Q: The target is an ANTAR domain-containing protein from Terrabacter: MSQRRASVSESQPARVPEPGPADKAGQPERFPPETTEGYLLDALERLDASEMRAENLTHALAHSRTIGAAIGVLMAMRKVTQDEAFDQLREASMAQNRKLHVIAAEVVERGSL

The starting binder is a nanobody, numbered sequentially along its chain: EVQLVESGGGLVQAGGSLRLSCAASGFTFSIYYMDWYRQAPGKQRVVVASINSDGSIKYSNSVKGRFTISRDNAKNTVYLQMNSLKPEDTAVYYCAAFLLGFDGHFLGDYWGQGTQVTVSS

Modelled complex:
């Protein structure tokens, strides 16, 4: 089962088990949406997708707060604009081959790059 | 999945030209900062040029007047036209994408595998 981990990967809920009767011909089959089993499968798939989106957004929000704080620190300490502070974070990220949120966390802790 | 794939590198004589391309997929290209960085042997990666979503551009002093960055949002591609190449421009060139925004767009920090540019005398 692919648990796609694009934005969380630097770093898969219990799916509600699918209620799946074996078909009368002895081979399990994909349940069409108009059956009770099909409806439940579709609902479970939608819930899983929503949970993955929520996890991705939660990580994004946490990193955004840290990066925003680091930008504010740099703006104040170096007397630069927001764009210039972001330039400095990107340059540090690429120079050190480290994700932006890691650099930002250090800026917040130390008060500087 | 997000991908940034650089191409167009190679061996060229000093004074020559190359055009690098970076094909992007898996994100909303038009709203990102797109940057070119380079890493010379034994050195850190340093910025070469940047182009914002609004089209504003910055160059490092070492390439200003010789290199031109551009983007084509319809093709999800950023370019680096490199003219008057010097041996000092020899490096692996990396395309990078960054997003500083609100409402869930913030987490775009991606970079590619790089393309080698070698300038011989």
């Amino acid at each position: 089962m692919s648990q796609r981990r694009a934005s969380v990967s630097e770093s898969q809920p219990a799916r509600v088990p699918e209620p799946g009767p074996a078909d009368k011909a002895g081979q399990p089959e994909r349940f069409p949406p108009e059956t009770t089993e099909g409806y439940l499968l579709d609902a479970l798939e939608r819930l899983d997708a929503s949970e993955m989106r929520a996890e991705n957004l939660t990580h994004a929000l946490a990193h955004s707060r840290t990066i925003g704080a680091a930008i504010g620190v740099l703006m104040a300490m170096r007397k630069v604009t927001q764009d210039e502070a972001f330039d400095q974070l990107r340059e540090a990220s690429m120079a050190q081959n480290r994700k932006l949120h890691v650099i930002a966390a250090e800026v917040v802790e130390r008060g500087s790059l | 999945e997000v991908q940034l794939v650089e191409s167009g590198g190679g061996l060229v004589q000093a004074g020559g030209s190359l055009r690098l391309s970076c094909a992007a997929s898996g994100f909303t290209f038009s709203i990102y900062y797109m940057d070119w960085y380079r890493q010379a042997p034994g050195k850190q990666r340093v910025v070469v040029a940047s182009i914002n979503s609004d089209g504003s551009i910055k160059y490092s002093n070492s390439v200003k007047g010789r290199f031109t960055i551009s983007r084509d949002n319809a093709k999800n591609t950023v370019y680096l036209q490199m003219n008057s190449l010097k041996p000092e421009d020899t490096a692996v060139y990396y395309c990078a994408a960054f997003l500083l925004g609100f409402d869930g767009h913030f987490l775009g920090d991606y970079w590619g595998q790089g393309t080698q540019v070698t300038v011989s005398s």

A: The structures are modeled, and every effect on binding is a prediction drawn from them, not a measurement.

Q: What do the binder substitutions Y33N and K58L do together?

A: Predicted binding is greatly reduced. The binder's Y33, in CDR1, rests against target F86 and R90, while its K58, in CDR2, forms salt bridges with target D83 and D87. The variant cannot be placed reliably. Losing the ring, the charge or both could be responsible.

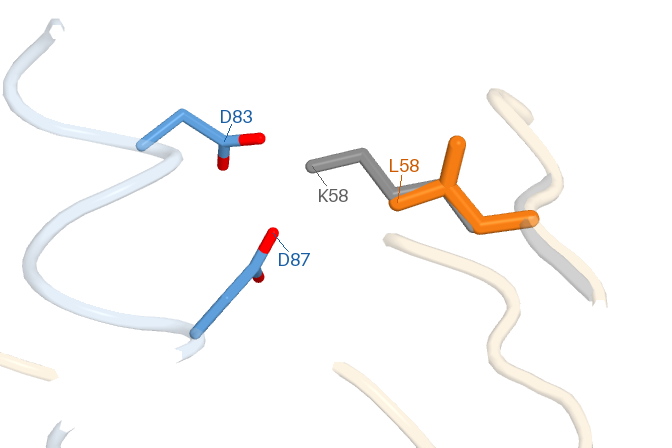
K58L is overlaid on the earlier pose, with the old side chain gray, the new one orange and target D83 and D87 blue. Only one of the repeated predictions is pictured each time, with dashes for its possible hydrogen bonds; the text goes by what most predictions agree on, which may be fewer bonds.

Q: What about G101S in CDR3?

A: Predicted binding is essentially unchanged. Neither glycine nor serine makes a lasting target contact here, and the starting sequence remains the working design.

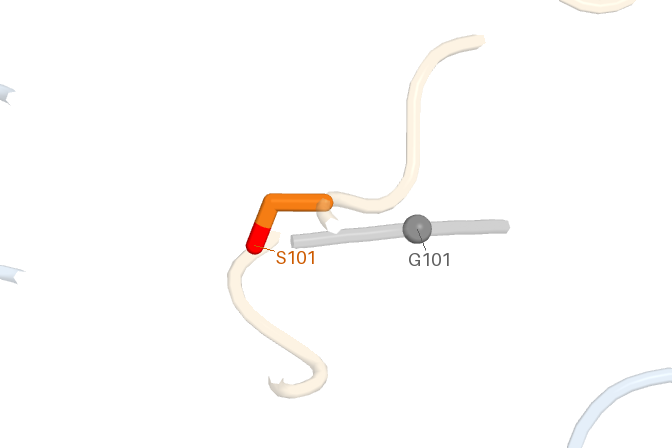
G101S is shown with no target residue near enough to draw.

Q: How does F106I, also in CDR3, fare?

A: It is strongly disfavored by the calculation. The binder's F106 lies against S64 and I67 on a target helix. Isoleucine yields no dependable binding position, suggesting that a branched hydrophobic side chain cannot replace the flat ring.

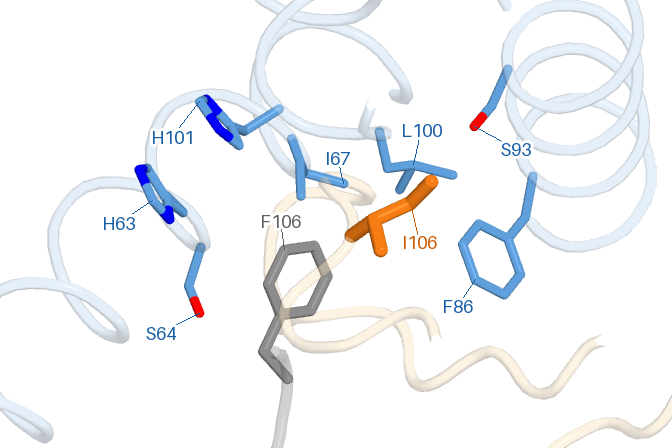
F106I is overlaid on the earlier pose near target S64, I67 and F86.

Q: And F106W?

A: This is predicted to be very harmful. Tryptophan is aromatic, yet the binder's placement becomes uncertain. Its larger ring may not fit beside target S64 and I67, so both size and shape seem to matter.

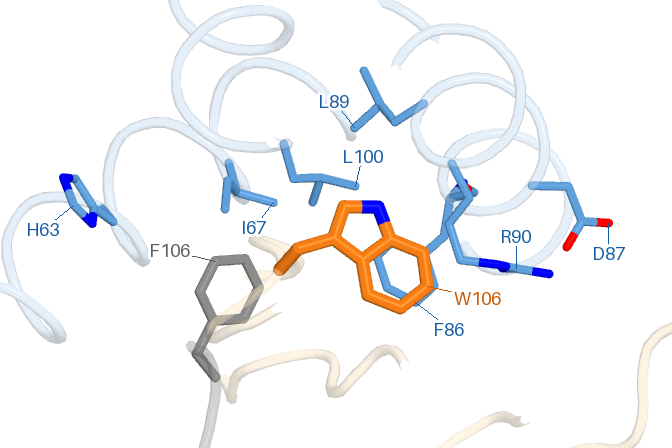
F106W is superimposed on the earlier pose near target H63, I67 and F86.

Q: What happens with F98L and L100S in CDR3?

A: Predicted binding falls sharply. The binder's F98 nestles among target F86, R90, M94 and L100, while the binder's own L100 meets target I71, Q82 and F86. The variant has no reliable pose. Both substitutions probably weaken this largely hydrophobic packing, but the round cannot separate them.

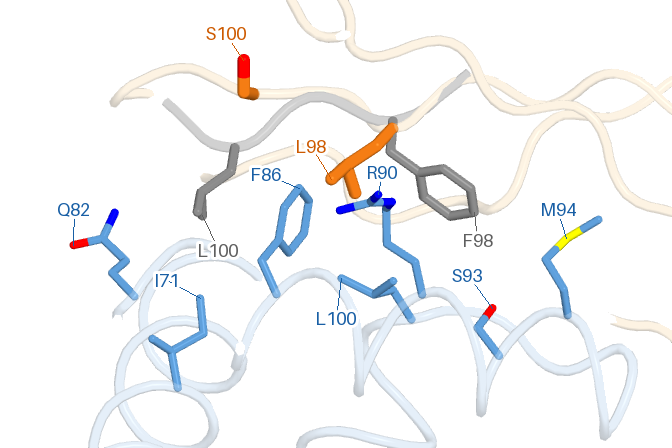
F98L and L100S are overlaid on the earlier pose beside target I71, F86 and M94.

Q: And F98E with L100P?

A: The pair is disfavored by the calculation, and no convincing complex emerges. Glutamate would bring charge into a mostly nonpolar site, and proline could distort the loop, though either explanation is an inference.

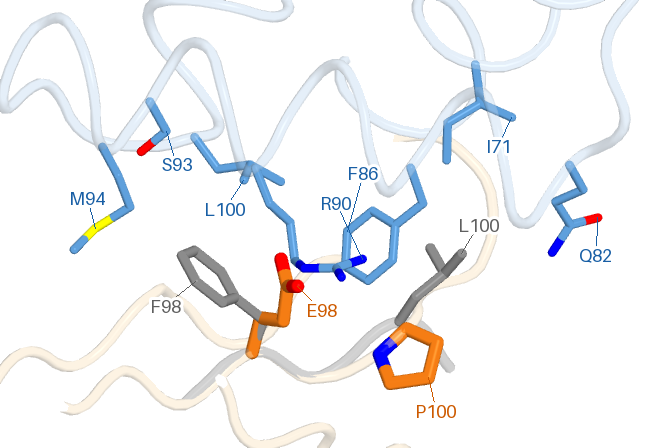
F98E and L100P are placed on the earlier pose beside target I71, F86 and M94.

Q: What does K58Y do?

A: It greatly reduces predicted binding and leaves the pose uncertain. Tyrosine cannot reproduce lysine's salt bridges to target D83 and D87. As a lone substitution, it suggests that this acidic patch needs a positive partner.

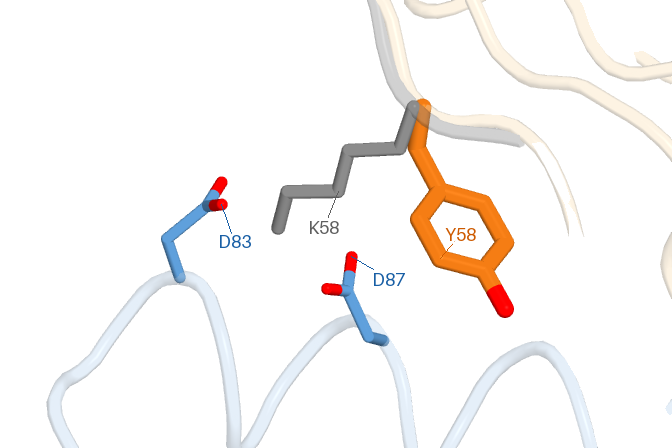
K58Y is overlaid on the earlier pose next to target D83 and D87.

Q: How about L107G in CDR3?

A: Predicted binding is improved, and this becomes the working design. Neither residue holds a steady target contact, but the neighboring binder F106 trades its packing against target I67 for target A60. Glycine may let the loop settle differently.

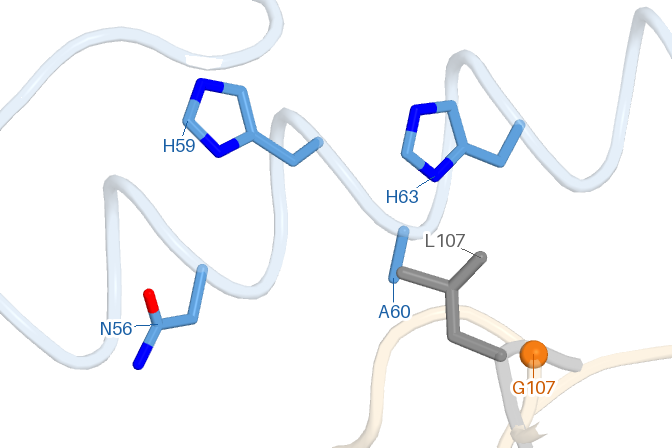
L107G is shown with target N56, H59, A60 and H63.

Q: On that background, what does F98E do alone?

A: The calculation strongly disfavors it and finds no trustworthy pose. Target R90 might seem a partner for glutamate, but the ring also contacts target F86, M94 and L100, which probably make poor surroundings for a charge.

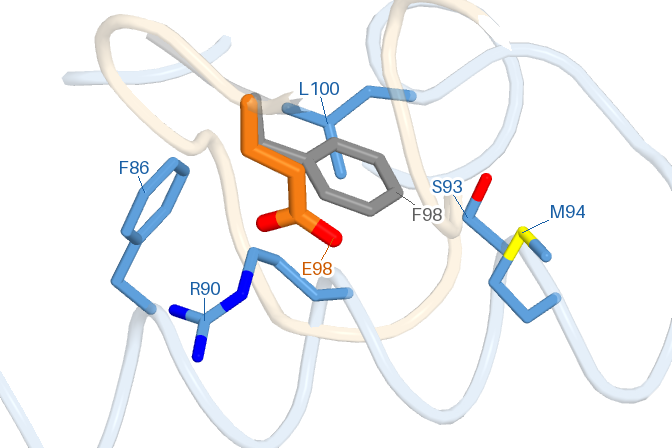
F98E is overlaid on the earlier pose among target F86, R90, M94 and L100.

Q: What comes of combining L99G and G101S in CDR3?

A: The pair is predicted to be helpful and joins the working design. Beforehand, binder L99 only grazes target F86, and binder G101 grazes target S64. Neither replacement makes a persistent contact, and binder F106 loses its contact with target A60. These changes do not explain the gain, though loop shape might.

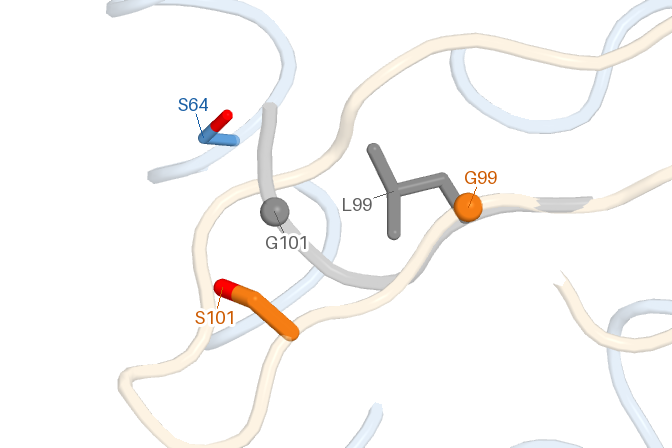
L99G and G101S are shown with target S64.

Q: And I57T in CDR2?

A: Predicted binding is reduced, so isoleucine stays. Neither side chain steadily touches the target, and binder Y33 even gains packing against target D83, so the contacts leave the loss unexplained.

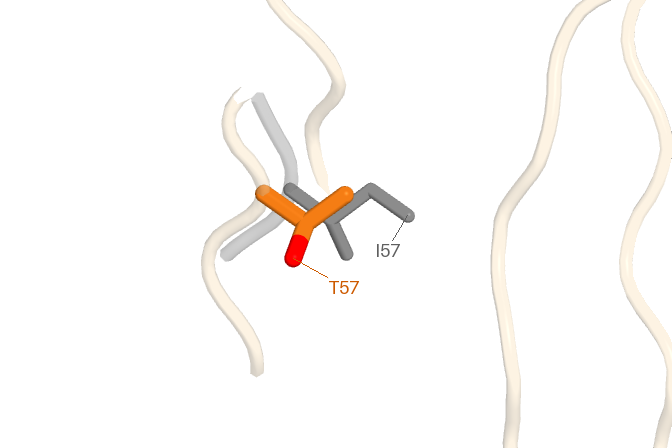
I57T appears with no target residue close enough to draw.

Q: What about G107L, which puts leucine back?

A: It is favored by the calculation and enters the working design. Position 107 still has no lasting target contact. Binder L100 gains packing against target I71, while packing is lost between binder D109 and target L100, and between binder W111 and target N97. The preference at 107 apparently depends on the rest of the loop: glycine alongside L99 and G101, but leucine alongside G99 and S101.

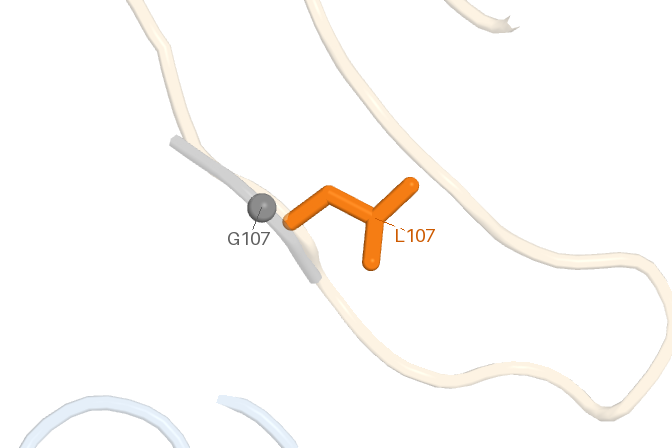
G107L is shown with no target residue within drawing range.

Q: How does F98L fare by itself?

A: It is predicted to be very harmful. No dependable pose remains, even with binder L100 intact. Leucine is hydrophobic but probably cannot match the ring's broad contact with target F86, R90, M94 and L100.

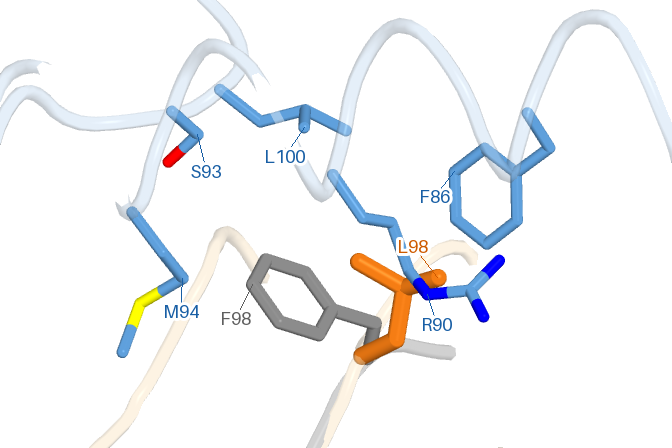
F98L is overlaid on the earlier pose among target F86, R90, M94 and L100.

Q: And F98G with L100G?

A: Predicted binding drops steeply, and the binder's position is unresolved. Two side chains that cover target F86 and its surroundings are gone, presumably leaving that surface bare and the loop looser.

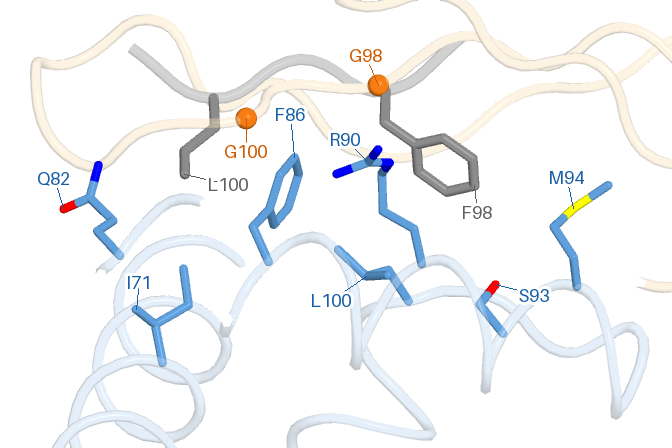
F98G and L100G are superimposed on the earlier pose near target I71, F86 and M94.

Q: What does D109G in CDR3 do?

A: It reduces predicted binding and is not kept. Binder D109 forms a salt bridge and a backbone hydrogen bond with target K99, plus a hydrogen bond to the backbone of target L100. Glycine merely brushes that lysine. New packing between binder F106 and target F86 apparently cannot make up for the lost hold on this target loop.

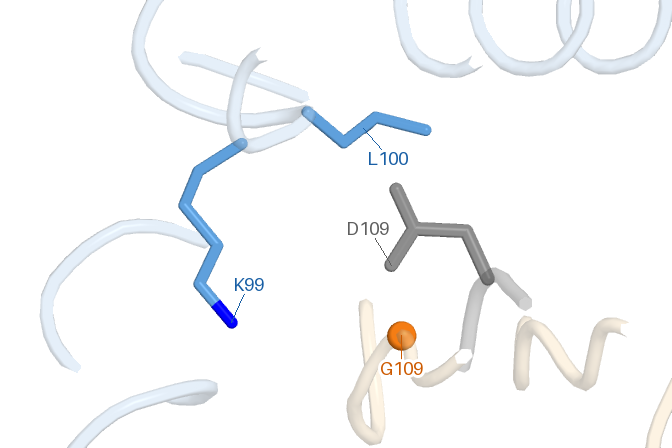
D109G is shown with target K99 and L100.

Q: What about D35R in CDR1?

A: The calculation strongly disfavors it. Binder D35 forms a salt bridge with target R90, and the variant has no reliable placement. Reversing the charge likely turns attraction into repulsion while adding bulk.

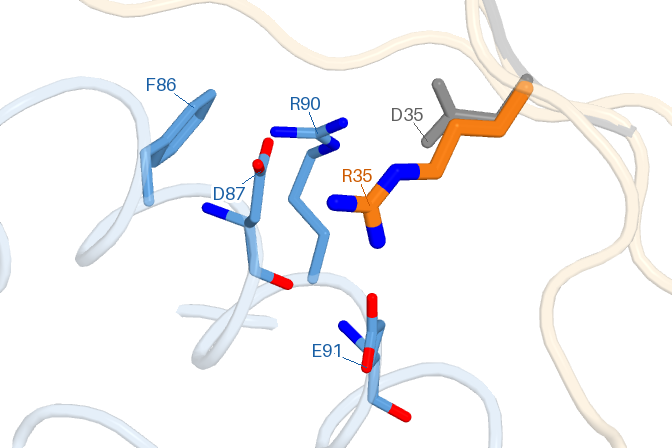
D35R is overlaid on the earlier pose near target F86, D87, R90 and E91.

Q: Which design comes out best overall?

A: The working design carrying L99G and G101S, with leucine restored at 107: EVQLVESGGGLVQAGGSLRLSCAASGFTFSIYYMDWYRQAPGKQRVVVASINSDGSIKYSNSVKGRFTISRDNAKNTVYLQMNSLKPEDTAVYYCAAFGLSFDGHFLGDYWGQGTQVTVSS

Its predicted binding is greatly improved over the start, and its interface is modeled with confidence. G101S alone is predicted to be harmless but no help, which points to L99G as the useful substitution, at least alongside S101.

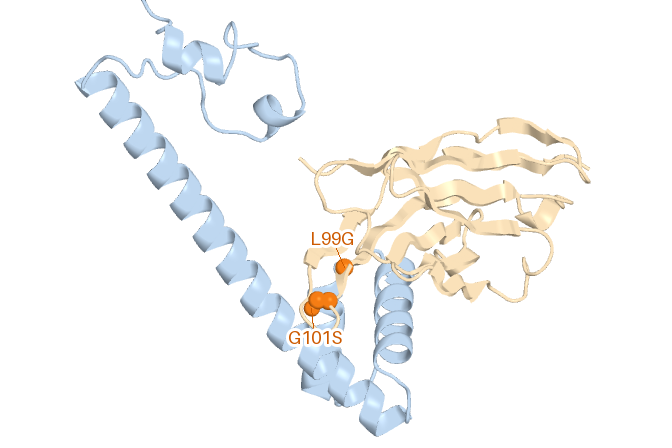
The final complex shows the target in pale blue and the binder in pale orange, with L99G and G101S as orange spheres.

Q: What does this target want from a binder?

A: The predictions favor a hydrophobic center with matched charges around it. On the binder, that means phenylalanine at 98 against target F86, R90, M94 and L100, and phenylalanine at 106 against target S64, I67 and L100. Binder L100 extends the packing to target I71, although it is never varied alone. The favored charges are binder K58 for target D83 and D87, binder D35 for target R90, and binder D109 for target K99.

Binder Y33 packs on the target's helical face and hydrogen-bonds to its D83, while framework residues Y37, R45 and W111 gather around target M94, but their individual contributions are untested.

The calculations favor keeping binder I57 and combining G99, S101 and L107, though none steadily contacts the target. They argue against resizing either key phenylalanine, putting charge at 98, or removing or reversing the paired charges.